Mutating a minibinder against a bacterial nucleotidyltransferase family protein

Target, a bacterial nucleotidyltransferase family protein: MKSAGILLAAGYSRRLGQDKSFVKYKGFNLIDLAIKNFLLSNLNKHIVIAGLNNYDYIHTKYPKINVILNLNNTGQNSSIKLGIENIKDYDFAMFMAIDQPFLKLSTINKVISNYKKNHIVVSSYNGNNGLPTIFDKIYFNELLQIVGDKGGKDVITKYLDKVIFVNGLDEIENFDIDTQEDLEILRRNCEIK

Starting minibinder: MSEEEEEEEELKRVKKILAKVFEEFDKIIDEGDGDEAEEELGFDPNNFVYLMYLALERVRRRR

Computed backbone of the complex, before any changes:
């Protein structure tokens, strides 16, 4: 069984007004914490989809990681397609993002361990779907054909009877940095703990 | 269990140990006076994990 991970790092957040990659948590950049967990996950192949603002940083610090520059800034769908195009020979793909600083490696590996042939595996945080998410290779063509900015959600909804939900996950792991208010939450969490 | 399956489980176990090692570095940083991991440790723990990952990948590919 050949497993591939796709770390989505090319996103631009208009609501945050800055690149999430270089937001600090406990003295580390979010991109570095995400890459650390990504490389330590139980996957055979690791691909990072980077944007203009973080490509040189990633390539310089991690020169042997497979990093692909996405110049298309029209949404998450272009990064998903670019990732899938580079792992067509794999049995499944797992998607991660850099904006979940509380996501644990144990949760990532729990999601991987729930992979089943011909299925989609979705992290469920108190009934809310999130990342990581796994798509079996039979869904790769569907992902290559997604339209607009809907991402993988439409594929999950279309094949809901083939979705395995990984439940019992700590809700805080689904916290993602998207707004200035989210930065305040991140700061308070660091000071309290 | 095949030899390939045994090695894959061994690699998973080694990665789990590396994650725990990173956690110990994080604790040392939290106990120190500086804000930067490299300043407190004399090296970047993310770079350490990256180098270990590269070494593990070379071992896996040689089979």
């Amino acid at each position: 069984m050949k497993s591939a991970g796709i770390l989505l790092a090319a996103g631009y957040s208009r609501r945050l007004g800055q690149d999430k990659s270089f937001v600090k948590y406990k003295g580390f950049n979010l991109i570095d914490l995400a890459i650390k967990n990504f490389l330590l996950s139980n996957l055979n192949k690791h691909i990072v989809i980077a944007g203009l603002n973080n490509y040189d940083y990633i390539h310089t610090k991690y020169p042997k990681i497979n990093v692909i520059l996405n110049l298309n800034n029209t949404g998450q769908n272009s990064s998903i397609k670019l990732g899938i195009e580079n792992i067509k020979d794999y049995d499944f793909a797992m998607f991660m993002a850099i904006d979940q600083p509380f996501l644990k490696l144990s949760t990532i590996n729990k999601v991987i361990s729930n992979y089943k042939k011909n299925h989609i595996v979705v992290s469920s945080y108190n009934g809310n779907n999130g990342l990581p998410t796994i798509f079996d290779k039979i869904y790769f063509n569907e992902l290559l054909q997604i339209v607009g900015d809907k991402g993988g959600k439409d594929v999950i909804t279309k094949y809901l009877d083939k979705v395995i939900f990984v439940n019992g996950l700590d809700e805080i792991e689904n916290f993602d940095i998207d707004t200035q208010e989210d930065l305040e939450i991140l700061r308070r969490n660091c000071e309290i703990k | 269990m095949s030899e390939e399956e045994e090695e894959e489980e061994e690699l998973k176990r080694v990665k789990k140990i590396l994650a725990k090692v990173f956690e110990e570095f994080d604790k040392i940083i939290d106990e120190g006076d500086g804000d930067e991991a490299e300043e407190e440790l004399g090296f970047d723990p993310n770079n350490f994990v990256y180098l270990m990952y590269l070494a593990l990948e070379r071992v896996r590919r040689r089979r």

All structures and binding outcomes described here were estimated by computation, and none was measured.

1. The first mutant changed K to L at position 12, K to V at 15, D to R at 44 and Y to I at 50. In the starting binder, K12 lay against target N42, while K15 touched L40 and hydrogen-bonded to the backbone of L39 and S41. Binder D44 formed a salt bridge with target K61, and Y50 covered the target stretch from Y62 to I65, bonding to the K64 backbone. The mutant came out far behind in the prediction, with no reliable placement on the target. Lost hydrogen bonds and a positive charge facing K61 could both have contributed.

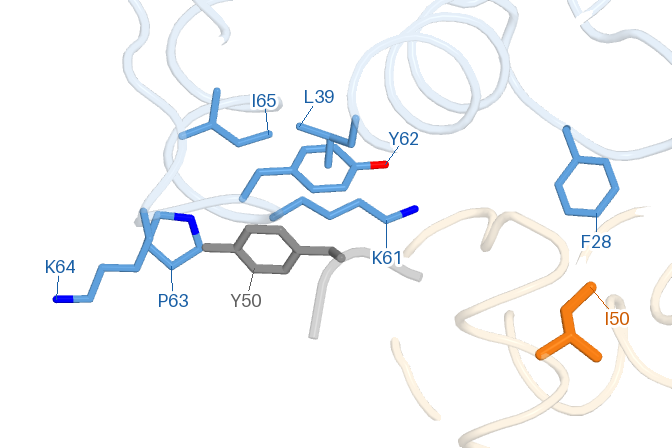
Y to I at position 50 near target K61 to I65, with the old side chain gray, the new one orange and target residues blue. These views use one predicted model apiece and draw its polar contacts as dashes; the text follows the consensus of the predictions, so the two can differ.

2. Again from the starting design, L became G at position 18, N became R at 47 and Y became F at 50. Binder L18 had rested on target L40, N47 had grazed K61, and Y50 had lain along Y62 to I65. By the model, this mutant was less likely to bind, and its position was uncertain. Glycine removes a hydrophobic side chain and loosens helices, and phenylalanine lacks tyrosine's hydroxyl, but the effects could not be separated.

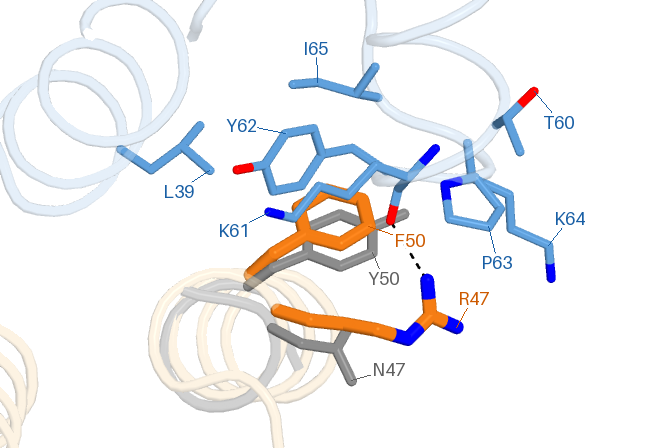
Y to F at position 50 and N to R at 47, near target T60 to I65.

3. A single mutation, M to A at position 52, altered a residue of the binder's third helix that had no steady target contact. It was predicted to boost binding and gave the best design so far. A52 did not engage the target either, but the binder shifted. Its F22 gained contact with target L40, I29 with K26 and P45 with G27, while the contacts of K12 with target N42, A37 with F28 and D44 with K61 disappeared. Binder Y53 now occupied the Y62 to I65 stretch, leaving Y50 against K61. The smaller side chain may have let the helices settle differently.

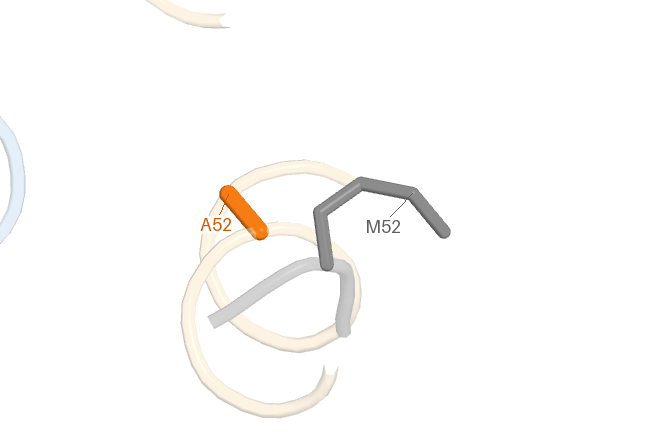
M to A at position 52, with no target residue close enough to draw.

4. With A52 carried forward, the next mutant changed E to L at position 31, A to L at 37 and N to K at 47. Binder E31 had touched target C190 and K193, A37 had touched K26, and N47 had no lasting partner. The combination was computed to be strongly unfavorable, and no dependable complex emerged. One possibility is that leucine was too bulky for the space alanine had filled beside target K26.

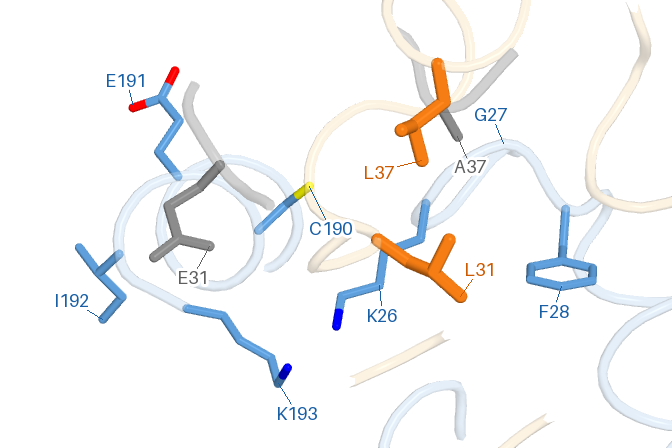
E to L at position 31 and A to L at 37, with target K26 to F28 and C190 to K193.

5. K to P at position 15 replaced the binder lysine that touched target L40 and bonded to the backbone of L39 and S41. Binding was predicted to diminish sharply, and the model could not place the binder with confidence. Proline cannot donate those hydrogen bonds and probably also distorted the first helix.

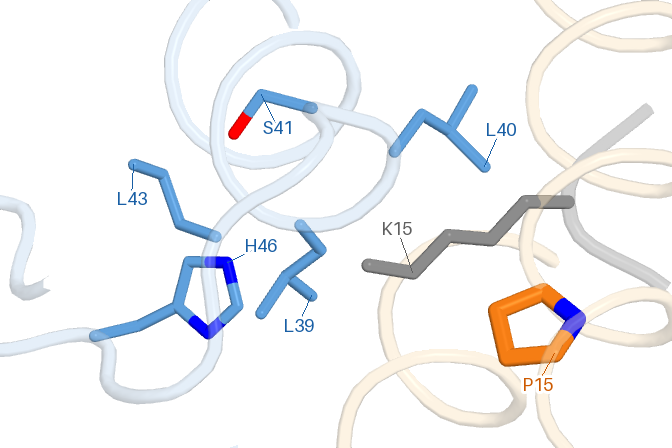
K to P at position 15, near target L39, L40, S41 and L43.

6. This mutant combined A to M at position 19, E to L at 31 and Y to A at 53. Binder A19 had brushed target L40 and L105, and E31 had met C190 and K193. Y53 had packed against target L39 and Y62 to I65, with a hydrogen bond to the K64 backbone. The mutant was much less likely to bind, by the model, and had no settled pose. Removing the broadly engaged tyrosine was a plausible cause, though it was not tested alone here.

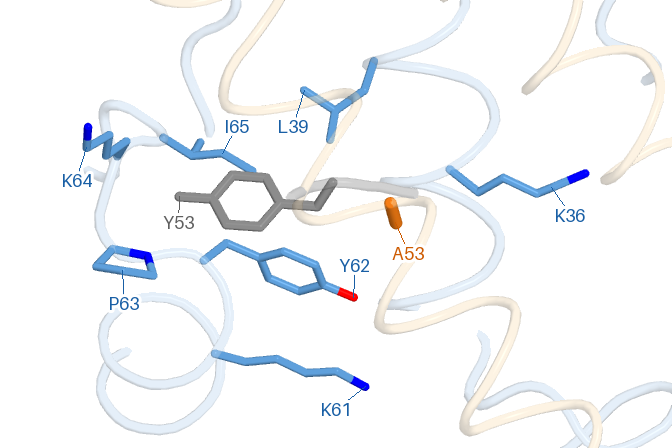
Y to A at position 53, near target L39 and K61 to I65.

7. Next came V to A at position 14, I to L at 29 and A to L at 37. Binder V14 had no consistent target contact, whereas I29 and A37 both leaned on target K26. The prediction put this mutant far behind, without a trustworthy binding position. It shared L37 with mutant 4, adding to the suspicion of crowding there, although shrinking V14 might also have loosened the fold.

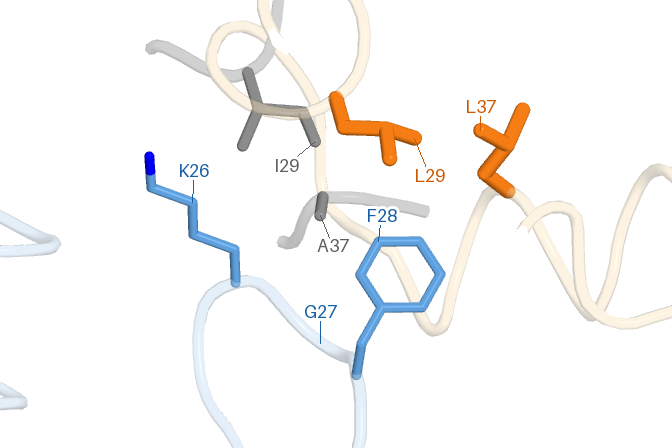
I to L at position 29 and A to L at 37, beside target K26, G27 and F28.

8. The mutations here were K to Y at position 15, L to I at 18 and Y to Q at 53. Binder K15 had bonded to the target backbone beside L40, L18 had touched L40 itself, and Y53 had spanned L39 and Y62 to I65. Together they were computed to be highly unfavorable, leaving the complex ill defined. Losing both the lysine's amino group and the ring at 53 probably weakened neighboring anchors at once.

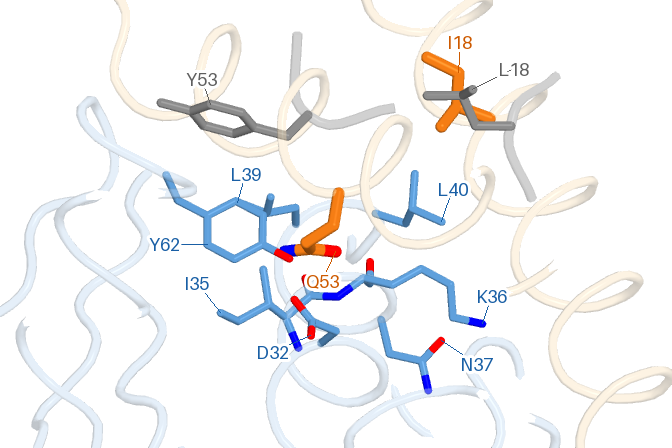
Y to Q at position 53 and L to I at 18, near target K36, L39, L40 and Y62.

9. G to A at position 34 added a methyl group to a binder loop residue that had no steady hold on the target. The mutant came out far behind in the prediction. A34 nevertheless touched target G27 and F28 and formed a backbone-to-backbone hydrogen bond with K26. These new contacts did not explain the loss; alanine may have restricted the loop in this particular sequence.

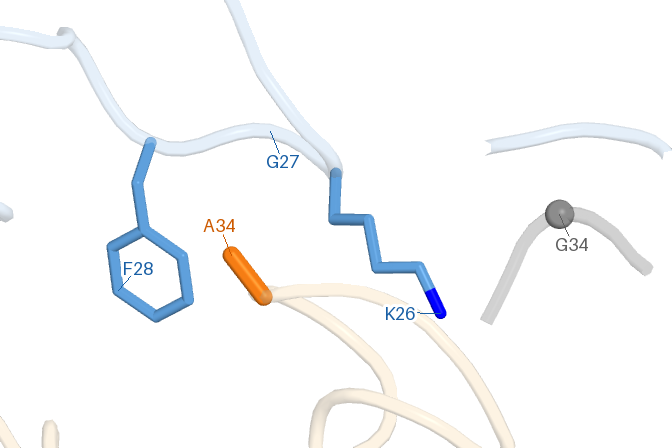
G to A at position 34, beside target K26, G27 and F28.

10. This mutant changed F to R at position 22, E to L at 31, A to D at 37 and E to K at 57. Binder F22 had nestled among target F28, K36 and L40, while E31 had touched C190 and K193, A37 had touched K26, and E57 had touched K64. Predicted binding diminished greatly, and no convincing pose was found. Arginine likely suited the largely hydrophobic patch poorly, and the new lysine at 57 may have repelled target K64.

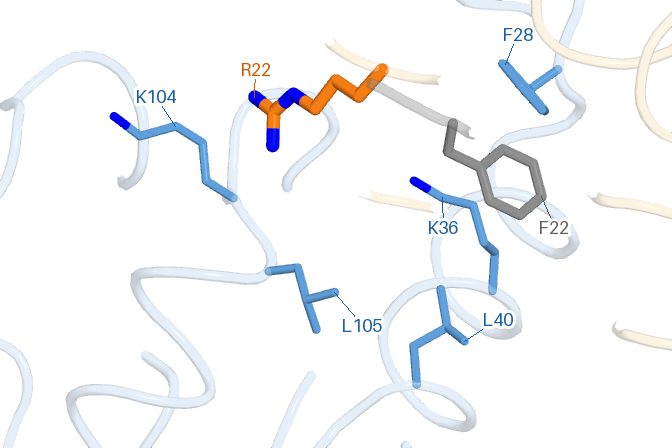
F to R at position 22, near target F28, K36, L40 and L105.

11. I became L at position 29, E became V at 31, D became E at 35 and Y became E at 50. Binder I29 had contacted target K26, E31 had contacted C190 and K193, and Y50 had contacted K61; D35 had no regular partner. The mutant came out about level with the best design so far and was not kept. L29 now met target F28, V31 met K26, E50 still lay against K61, and E35 remained free. Binder K15 lost its bond to the target L39 backbone. In the shifted pose, position 50 apparently did not need a ring.

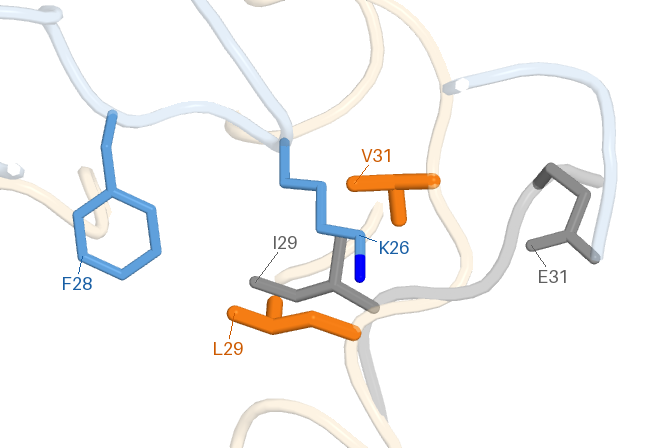
E to V at position 31 and I to L at 29, with target K26 and F28.

12. The next mutations were E to W at position 31, A to D at 37, N to H at 46 and Y to M at 53. Binder E31 had touched target C190 and K193, A37 had touched K26, and Y53 had covered L39 and Y62 to I65. N46 had bonded to the target backbone at G27 and N29, packed against F28 and D32, and bonded through its own backbone to K61. The model judged binding far less likely and left the placement unresolved. Histidine may not have reproduced the compact amide's hydrogen bonds, but the other mutations could share the blame.

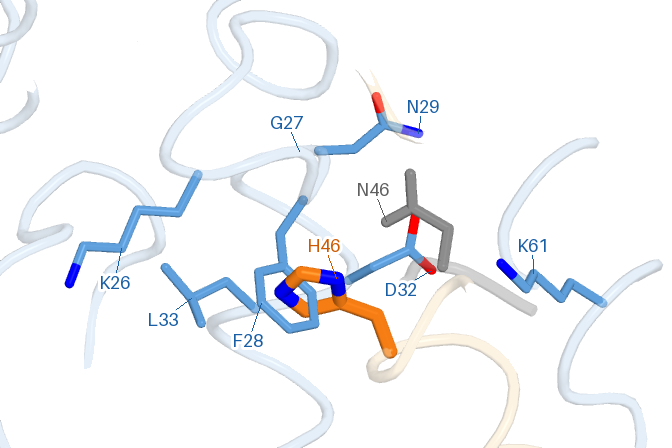
N to H at position 46, near target G27, F28, N29, D32 and K61.

13. This mutant carried E to K at position 6, E to L at 31, L to Y at 41 and F to I at 43. Of the original binder residues, only E31 had steady target contacts, with C190 and K193. Predicted binding was essentially unchanged, and the mutations were set aside. None of the new side chains engaged the target. Binder E8 gained a hydrogen bond to target N44, and K15 exchanged the backbone of target L39 for that of L43. Since L31 was tolerated here, it was probably not the main problem in mutants 4, 6 and 10.

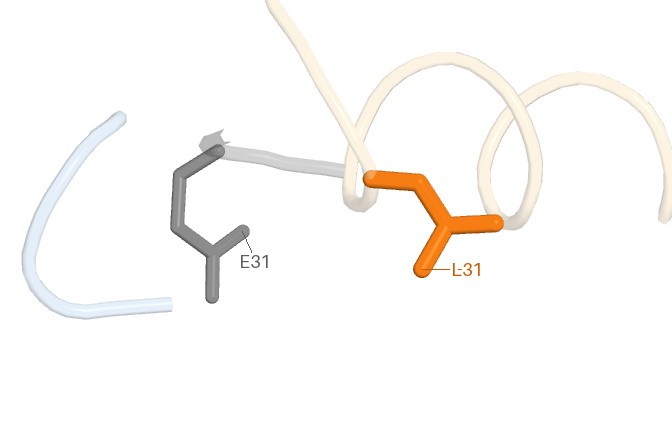
E to L at position 31, with no target residue within drawing range.

14. Still on the design from mutant 3, E became R at position 7, D became E at 30, G became A at 34 and A became I at 55. Binder D30 had grazed target K193, and the others had no stable target contact. The set was computed to be favorable and became the best design so far. A34 touched target K24, E30 brushed C190, and R7 and I55 made no lasting contact. Binder K15 lost its bond to the target L39 backbone. Alanine at 34 had been strongly unfavorable alone, so its effect seemed to depend on the accompanying mutations, and no single one could be credited.

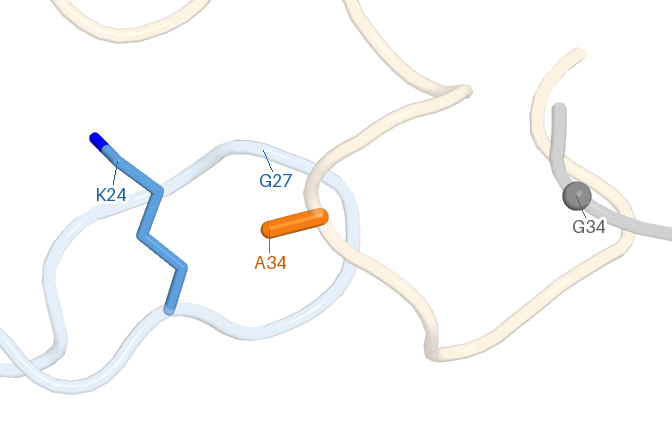
G to A at position 34, near target K24 and G27.

15. Building on mutant 14, this one changed F to L at position 25, E to K at 40 and R to Y at 58. None of these binder residues had a steady target contact. The mutant came out ahead in the prediction and became the best design so far. The replacements also stayed off the target, but binder E8 gained a hydrogen bond to target N44 and K15 gained one to the L43 backbone. Those bonds had appeared in mutant 13 without benefit, so changes within the binder's own fold may have mattered too.

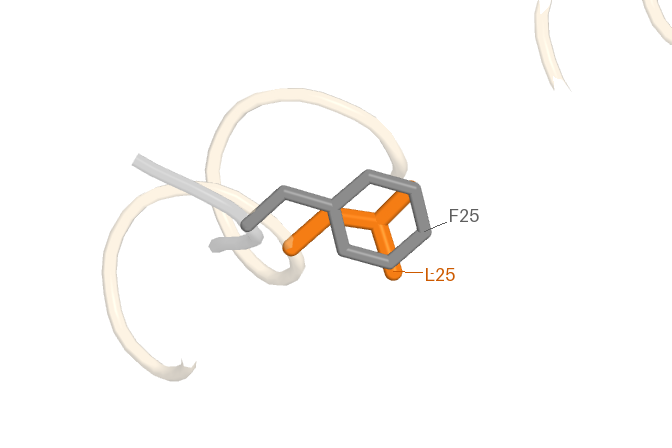
F to L at position 25, with no target residue near enough to show.

16. L to F at position 41 enlarged a residue of the binder's second helix that did not regularly meet the target. By the model, binding became less likely, so the leucine stayed. F41 made no steady contact either, while binder I29 moved from target K26 to F28. The contacts offered no clear explanation, though the ring may have nudged the helices.

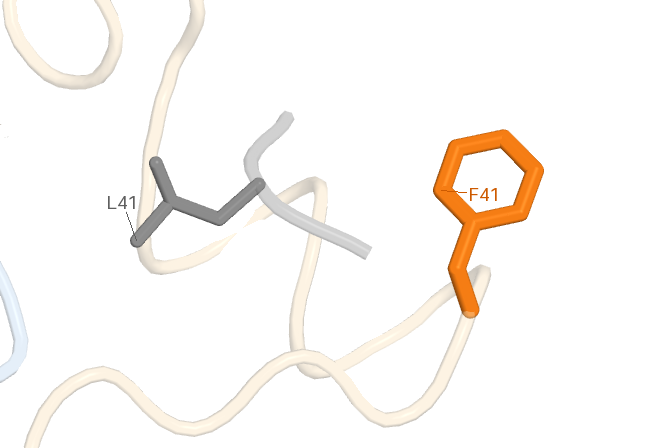
L to F at position 41, with no target residue close enough to appear.

17. L to E at position 18 replaced the binder leucine that rested on target L40. The mutation was computed to be very unfavorable, and the binder had no well-defined position. A carboxylate is costly to bury against leucine. Together with mutant 2, this suggested a need for a hydrophobic side chain here, although mutant 8 cautioned that not every one need suffice.

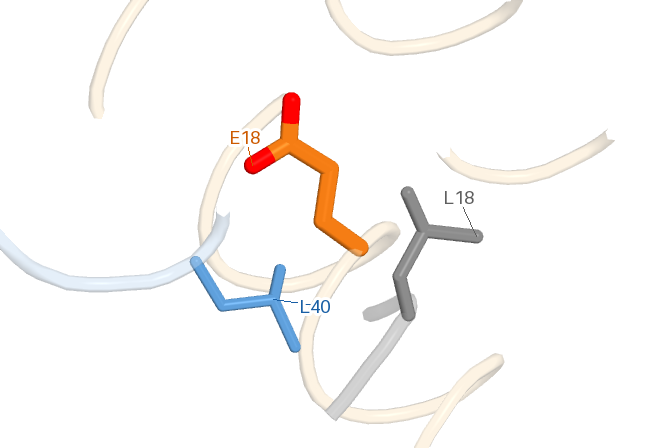
L to E at position 18, facing target L40.

18. Y to M at position 53 replaced the binder tyrosine that lay against target L39 and Y62 to I65 and bonded to the K64 backbone. It was predicted to diminish binding greatly. Methionine touched the same target residues but lost the hydrogen bond. Hydrophobic contact alone thus appeared insufficient, in keeping with the mutants that carried alanine or glutamine here. The hydroxyl, the rigid ring or both probably mattered.

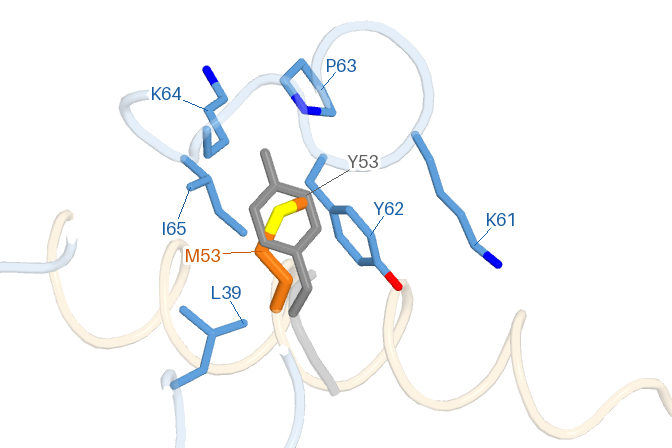
Y to M at position 53, near target L39 and K61 to I65.

The best design overall was mutant 15, which came out far ahead of the start in the prediction and had a confidently modelled interface. It retained M to A at position 52 and the mutations of mutants 14 and 15.

Final minibinder: MSEEEEREEELKRVKKILAKVFEELDKIIEEGDADEAEEKLGFDPNNFVYLAYLILEYVRRRR

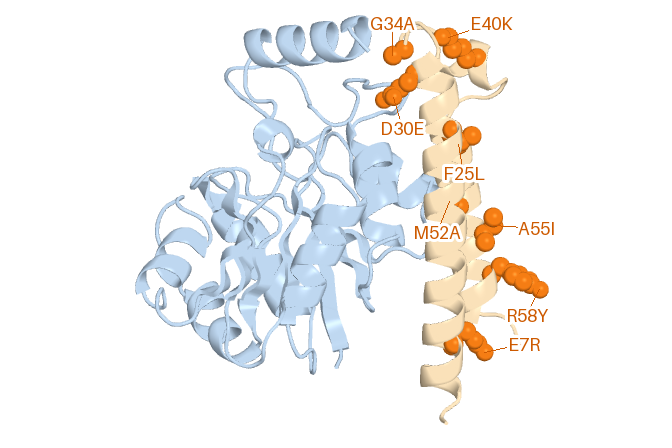
The final complex, with the target pale blue, the binder pale orange and side chains that differ from the start shown as orange spheres.

Against this target, the predictions favored tyrosine at binder position 53, packed against target L39 and Y62 to I65 and bonded to the K64 backbone. They also favored leucine at 18, against target L40, and lysine at 15, reaching the target backbone at S41 and L43. Single mutations supported each of these, although the proline at 15 may have acted through the helix. Less direct evidence favored an aromatic residue at 22, among target F28, K36 and L40, a small amide at 46, beside the target G27 and N29 backbone, and a small residue at 37. In the final model, binder P45 and V49 also covered target F28, and the acidic D26 and E30 formed salt bridges with target K26.

The predictions argued against charge on the hydrophobic patch around target L40, proline in the first helix and loss of the tyrosine at 53. Positions 31 and 50 tolerated some variation once the pose had shifted. The predicted gains came from keeping the anchors while changing residues that had little or no target contact, including alanine at 52. Such changes depended on context, since phenylalanine at 41 and alanine at 34, each introduced alone, were computed to be unfavorable.